Q: What are the starting molecules, and how do they sit together?

A: The target is an Arm DNA-binding domain-containing protein from Bacteroidaceae: MKATIKIELRKDYATKEGKQMVCLRYTAYRRSTLISMNIAVYPKHWNKVSNTVRGSEPRCYYYNKAISEVYQKADTIVMENFFTPLPIPQFLERLKDKHHGNTDFYIFIENEIERLSLKTWGN

The binder is a nanobody, numbered sequentially rather than by an antibody scheme: QVQLVESGGGLVQAGGSLRLSCAASGFLFSVWRMEWYRQAPGKEREGLAFISHDGHGTRYADSVKGRFTISRDNAKNTVYLQMNSLKPEDTAVYYCNVPVRTGGITAIDYWGQGTQVTVSA

Predicted starting complex, target first:
Amino acid sequence: MKATIKIELRKDYATKEGKQMVCLRYTAYRRSTLISMNIAVYPKHWNKVSNTVRGSEPRCYYYNKAISEVYQKADTIVMENFFTPLPIPQFLERLKDKHHGNTDFYIFIENEIERLSLKTWGN
Amino acid sequence: QVQLVESGGGLVQAGGSLRLSCAASGFLFSVWRMEWYRQAPGKEREGLAFISHDGHGTRYADSVKGRFTISRDNAKNTVYLQMNSLKPEDTAVYYCNVPVRTGGITAIDYWGQGTQVTVSA
Repeated sequence: MKATIKIELRKDYATKEGKQMVCLRYTAYRRSTLISMNIAVYPKHWNKVSNTVRGSEPRCYYYNKAISEVYQKADTIVMENFFTPLPIPQFLERLKDKHHGNTDFYIFIENEIERLSLKTWGN
Repeated sequence: QVQLVESGGGLVQAGGSLRLSCAASGFLFSVWRMEWYRQAPGKEREGLAFISHDGHGTRYADSVKGRFTISRDNAKNTVYLQMNSLKPEDTAVYYCNVPVRTGGITAIDYWGQGTQVTVSA
């Protein structure tokens, strides 16, 4: 079974202003979790095809750079564990590992309603 | 229109060899890693090997290491899986995969139709 990662805008929760959180979805062993980034955007500024922030958002460049960095870190972890994917708790631990110091300062991993689940989130 | 087409499967006796091919089209083949998987009846699809875009980085699952070899020919847009010392437990449908980043940050997995390999005792 292949572990997968995807960037998505979280539909089931919005801030008081109506912004939605950009999340990384990790799926392994038929379980899925959403990892919230410290990036909330109005849905009108989200491109569903490319899974990026549109240029109509003033912080578009900084948001897309941060999203790309989180995705690349997640991809590295997945590839290091390609044949035996990490279970969700271990993946989260590796994603939060901060040996670099300052490349992650725009990324705040928060799972306010995330729980480990056997539900079909990754399909 | 990414397309992957596997071929080279068939029936072989235990201890025998097969070479699988995966012909790719519809994307710039030489910049993406390629992956091989298999799925036996009633089991989950498992990863077997992957190869970097330039062919120099290869990794293998423990169950096939030393018996299977992944390679690629970027001039022919083809990835290969040489399978030696085949065992009945290698019986499965074999798939190639390419995770392509199209117009964005997230990679999308593209799968071939698969080719059947059957290893008789």

All structures and binding effects here are computed, not measured. Binder E35, Y37, N97 and D109 surround target K2, while binder F50, R59 and A61 cover a hydrophobic patch formed by target M79, F82 and F83. The binder's CDR3 loop reaches between the target's K6–I7 strand and the helix carrying Y71.

Q: In the first trial, binder A107, whose backbone hydrogen-bonds to target Y71, becomes arginine. What would you expect A107R to do to binding?

A: Probably weaken it greatly. No reliable pose emerges. A long, charged side chain may not fit where the loop lies so close to the target.

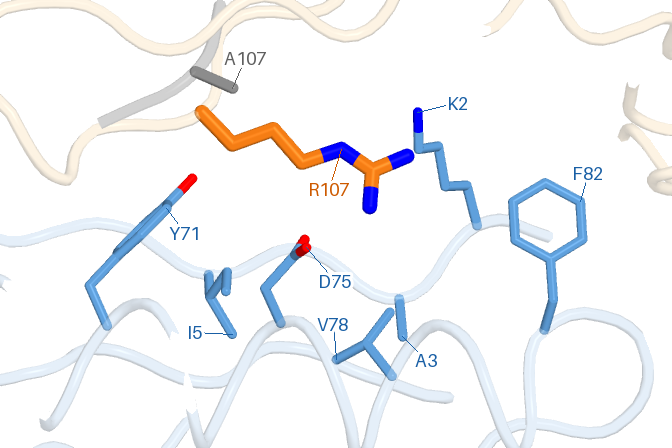
A107R near target K2, Y71 and D75, with the old side chain gray, the new one orange and target residues blue. The close-ups each come from a single predicted structure, whose polar contacts are dashed; only those that persist from model to model count as bonds in the text.

Q: Binder T106 rests against target K6 and hydrogen-bonds to the backbone of target I7. Does T106L reduce predicted affinity?

A: Yes, predicted affinity falls sharply, and the binder's placement becomes uncertain. Leucine lacks threonine's hydroxyl, so it may leave the strand's backbone without a polar partner.

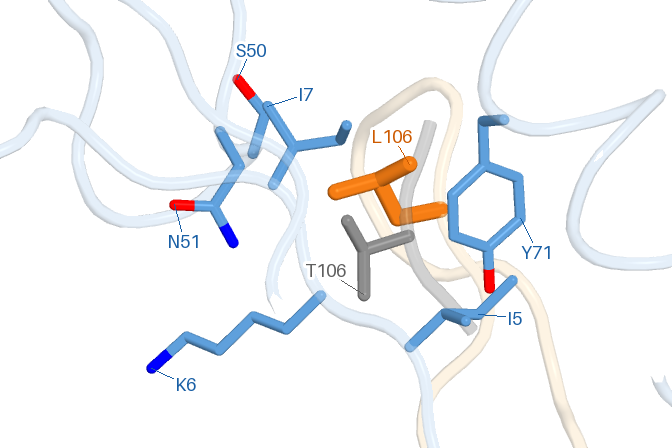
T106L beside target I5, K6 and I7.

Q: Binder L48 grazes target F83, binder F50 covers the hydrophobic patch, and binder D109 forms a salt bridge with target K2. Suppose L48I, F50Y and D109K were introduced together.

A: Predicted binding would weaken drastically, with no dependable pose. Placing lysine opposite lysine is an obvious suspect, but this trial cannot separate the mutations.

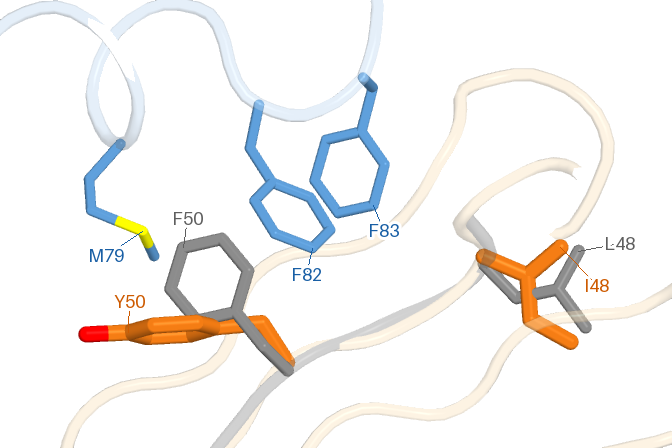
F50Y and L48I with target M79, F82 and F83.

Q: Binder N97 hydrogen-bonds to target K2. Is N97H, combined with L48G and D109E, predicted to raise, lower or preserve binding?

A: It is predicted to lower it greatly, again leaving the pose unresolved. Glutamate keeps the negative charge, so the geometry around target K2 may matter, although losing the framework leucine could also be responsible.

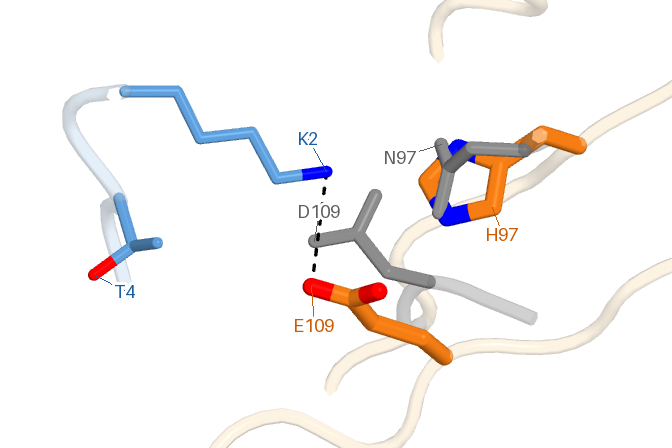
D109E and N97H near target K2 and T4.

Q: Binder G103 only brushes target S50. True or false: G103N would outperform the running best.

A: False, it is expected to underperform. The asparagine settles against target S50, and binder Y37 and W111 gain contacts with target K2. Those gains do not explain the decline; perhaps the loop needs glycine's flexibility.

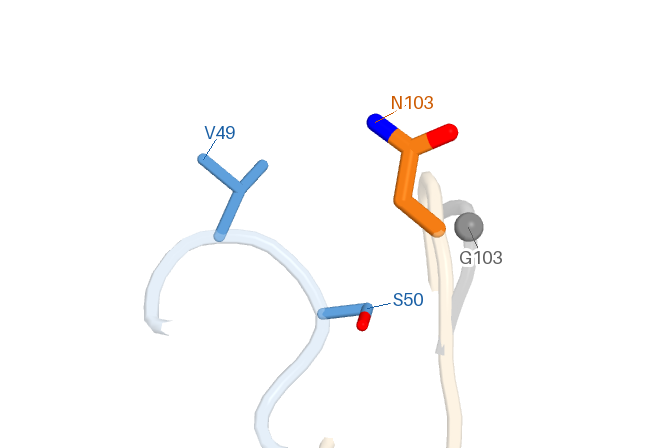
G103N beside target V49 and S50.

Q: D109I changes only the binder aspartate paired with target K2. Relative to the running best, would it be expected to raise or lower binding?

A: Lower it, most likely by a lot. No convincing pose remains. Isoleucine cannot form the salt bridge, which suggests that this lysine needs a charged partner here.

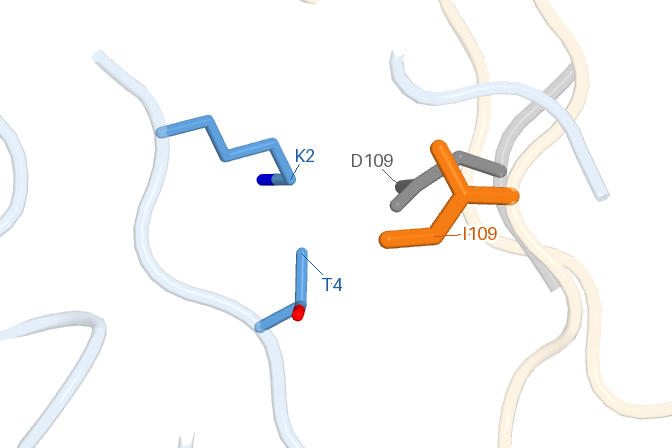
D109I near target K2 and T4.

Q: Binder G104 makes only glancing contact with target S50. What do you expect from G104D?

A: Much weaker predicted binding, with no settled pose. Glycine can adopt backbone angles that other residues resist, and aspartate may disturb the loop while adding an awkward charge.

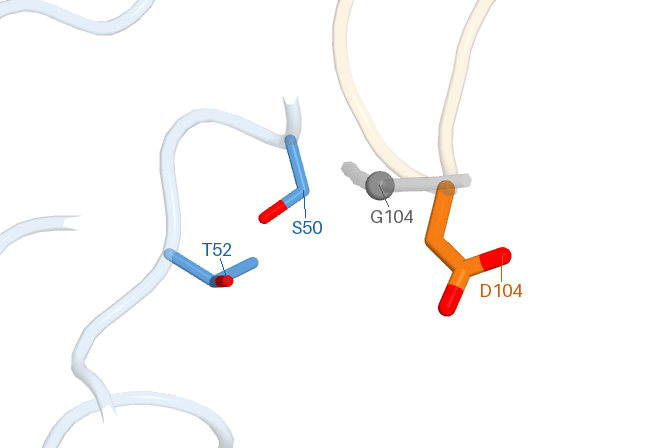
G104D near target S50 and T52.

Q: Binder I105 nestles among target T52, I67, S68 and Y71, next to binder T106 and its bond to the strand. Do I105G and T106S together reduce predicted affinity?

A: Yes, predicted affinity decreases. The pose shifts, and binder S106 keeps the hydrogen bond to target I7, but binder G105 scarcely reaches target Y71. Lost hydrophobic packing is a plausible cause, though neither mutation is tested alone.

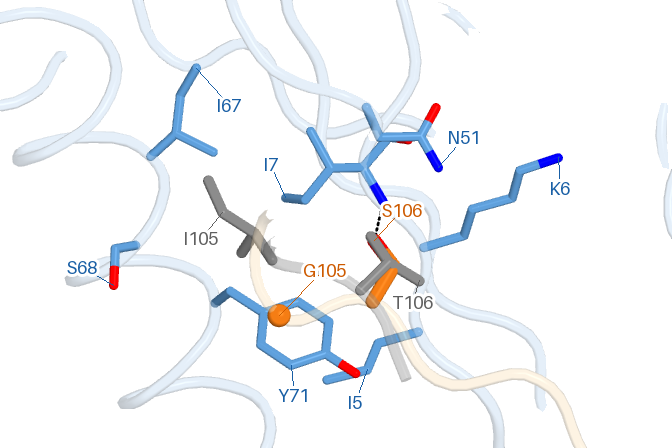
I105G and T106S among target K6, I7, I67 and Y71.

Q: Suppose that same isoleucine takes the mutation I105F, along with L28T at a CDR1 position with no steady target contact. What would happen?

A: Binding would be expected to improve, and this becomes the running best. Binder F105 retains the isoleucine's contacts, adds target I7 and forms a backbone hydrogen bond with target S50. Binder T106 leaves target K6 and I7 to bond with the backbone of target V49 and S50, and binder A107 loses its bond to target Y71. Fuller packing may help, but L28T could also contribute.

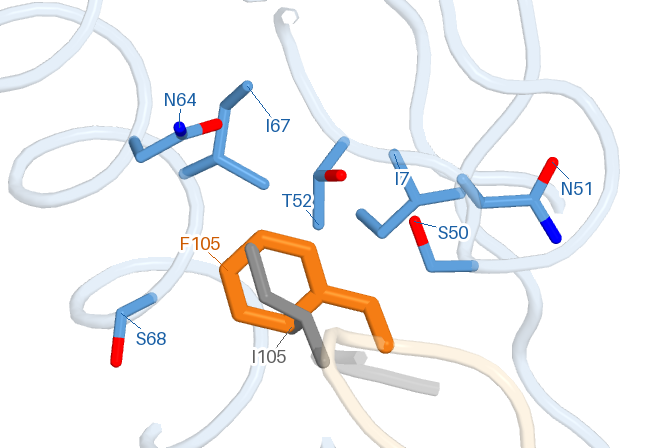
I105F among target I7, S50, T52, I67 and S68.

Q: With binder T106 now bonded to the target's V49–S50 loop, is T106N predicted to raise, lower or preserve binding?

A: It is predicted to raise it, so it is carried forward. The pose shifts, and binder N106 lies against target K6 and I7, hydrogen-bonding to the latter's backbone. The backbone of binder F105 trades target S50 for Y71. An amide probably suits the strand's exposed backbone, consistent with the earlier loss with leucine.

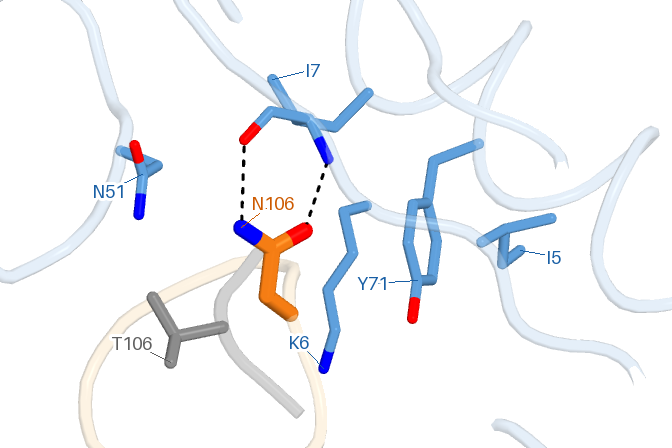
T106N beside target K6, I7 and N51.

Q: Binder F27 and V31 have no lasting target contact, and binder G104 skims target S50 and T52. True or false: F27Y, V31N and G104A together would outperform the running best.

A: False, the variant is expected to underperform. Contacts at the mutated positions hardly change, while binder N106 exchanges packing against target I7 for N51. Either the added methyl or the CDR1 mutations might alter the loops' shape.

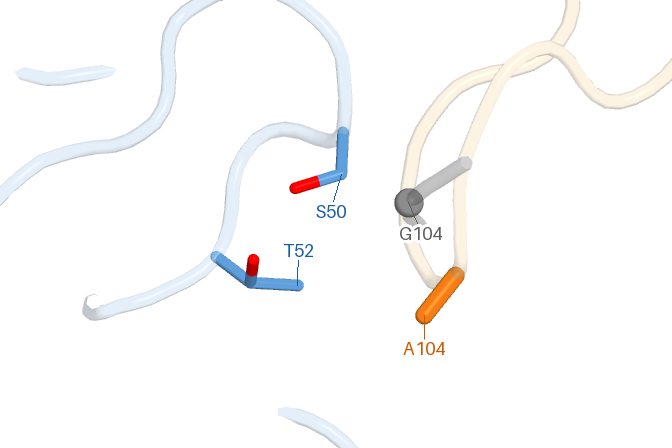
G104A near target S50 and T52.

Q: Binder T102 has no steady partner, binder I108 grazes target K6, and binder F105 sits between target I7 and the Y71 helix. Relative to the running best, would T102R, F105I and I108T be expected to raise or lower binding?

A: Raise it, most likely, and all three are kept. The restored binder I105 contacts target I7, N51, I67 and Y71 and forms a backbone bond with target S50. Neither binder R102 nor T108 touches the target consistently, so the contacts leave the gain unexplained. Evidently an aromatic ring is not required at binder position 105.

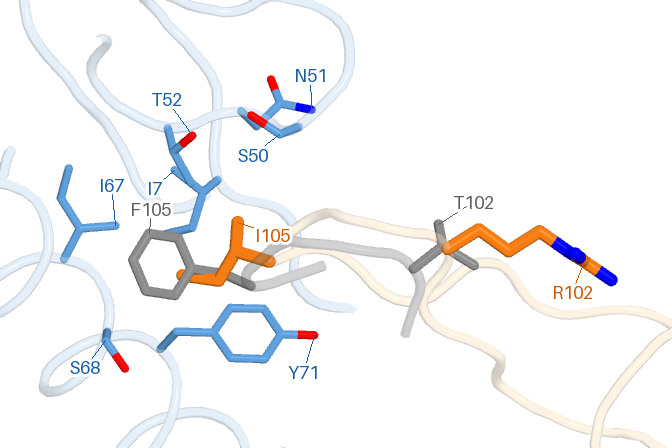
F105I and T102R with target I7, S50, N51, I67 and Y71.

Q: Binder F50 still covers the hydrophobic patch, G104 brushes target S50, and N106 holds the target strand. What would you expect F50W, G104L and N106L to do?

A: They are predicted to weaken binding severely, leaving no trustworthy pose. Leucine again removes the side-chain hydrogen bond at binder position 106, but the lost glycine and the bulkier tryptophan may share the blame.

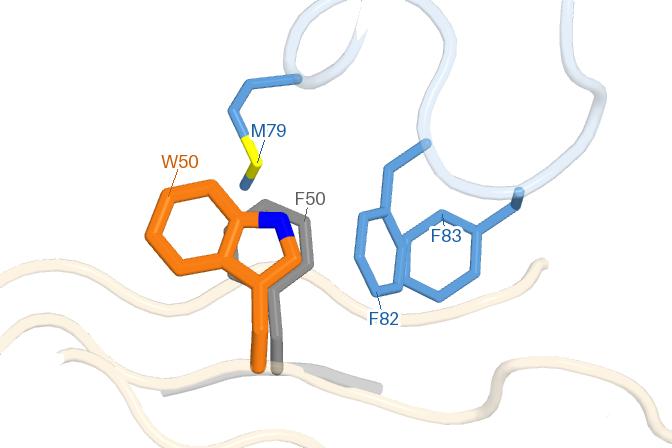
F50W against target M79, F82 and F83.

Q: Binder P99 lightly touches target K2, and binder R101 leans on target Y71. Do P99Q and R101M together reduce predicted affinity?

A: Yes, predicted affinity drops steeply. Binder M101 still meets target Y71, and binder Q99, Y37 and W111 gain contacts with target K2, while binder I105 swaps target I67 for S68. These changes do not account for so large a loss. Proline may have been bracing CDR3, or arginine's charge may matter.

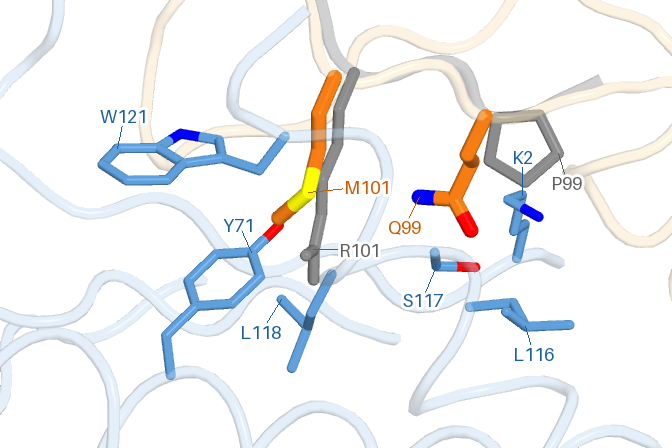
P99Q and R101M with target K2, Y71 and W121.

Q: Suppose G104H alone were introduced, at the binder glycine that skims target S50.

A: Binding would be expected to weaken. The histidine presses against target V49 and S50, and binder I105 gains a backbone bond to target Y71. Every variant replacing this glycine fares worse, whatever the side chain's size or charge, which points to a backbone preference.

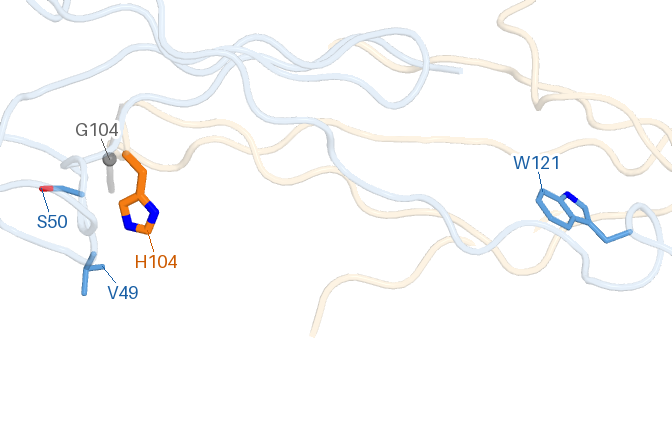
G104H near target V49, S50 and W121.

Q: Which design is best overall?

A: The one carrying L28T, T102R, T106N and I108T, which has a confidently modelled interface and is predicted to bind far better than the start: QVQLVESGGGLVQAGGSLRLSCAASGFTFSVWRMEWYRQAPGKEREGLAFISHDGHGTRYADSVKGRFTISRDNAKNTVYLQMNSLKPEDTAVYYCNVPVRRGGINATDYWGQGTQVTVSA

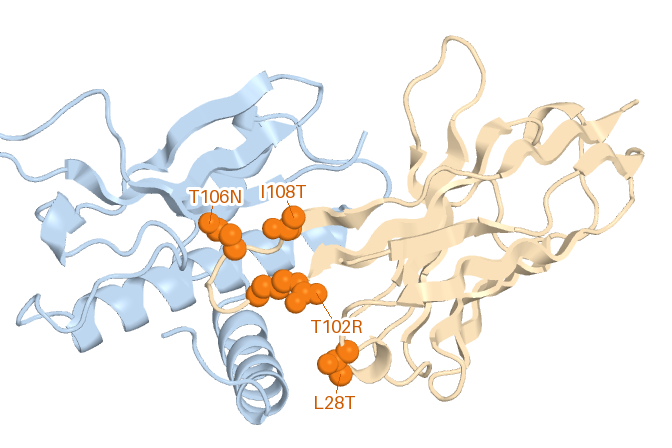
The whole final complex, with the target pale blue, the binder pale orange and side chains that differ from the start as orange spheres.

Q: What does this target want from a binder?

A: The predictions favor acidic and polar partners around target K2: binder E35, N97 and D109, with Y37 alongside. Binder F50, supported by R33, R59 and A61, covers target M79, F82 and F83, though no mutation there is tested alone. Binder E44 pairs with target R30, and binder R45 makes a backbone bond with target M1.

In the binder's CDR3, they favor a substantial hydrophobic side chain at 105 to meet target I7, I67 and Y71, and a small polar one at 106, preferably asparagine, for the backbone of target I7. They also favor keeping binder G103, G104, A107 and the P99–R101 pair. They argue against removing the acid at binder position 109, placing leucine at 106 or arginine at 107, and giving up the loop's glycines merely to add contacts.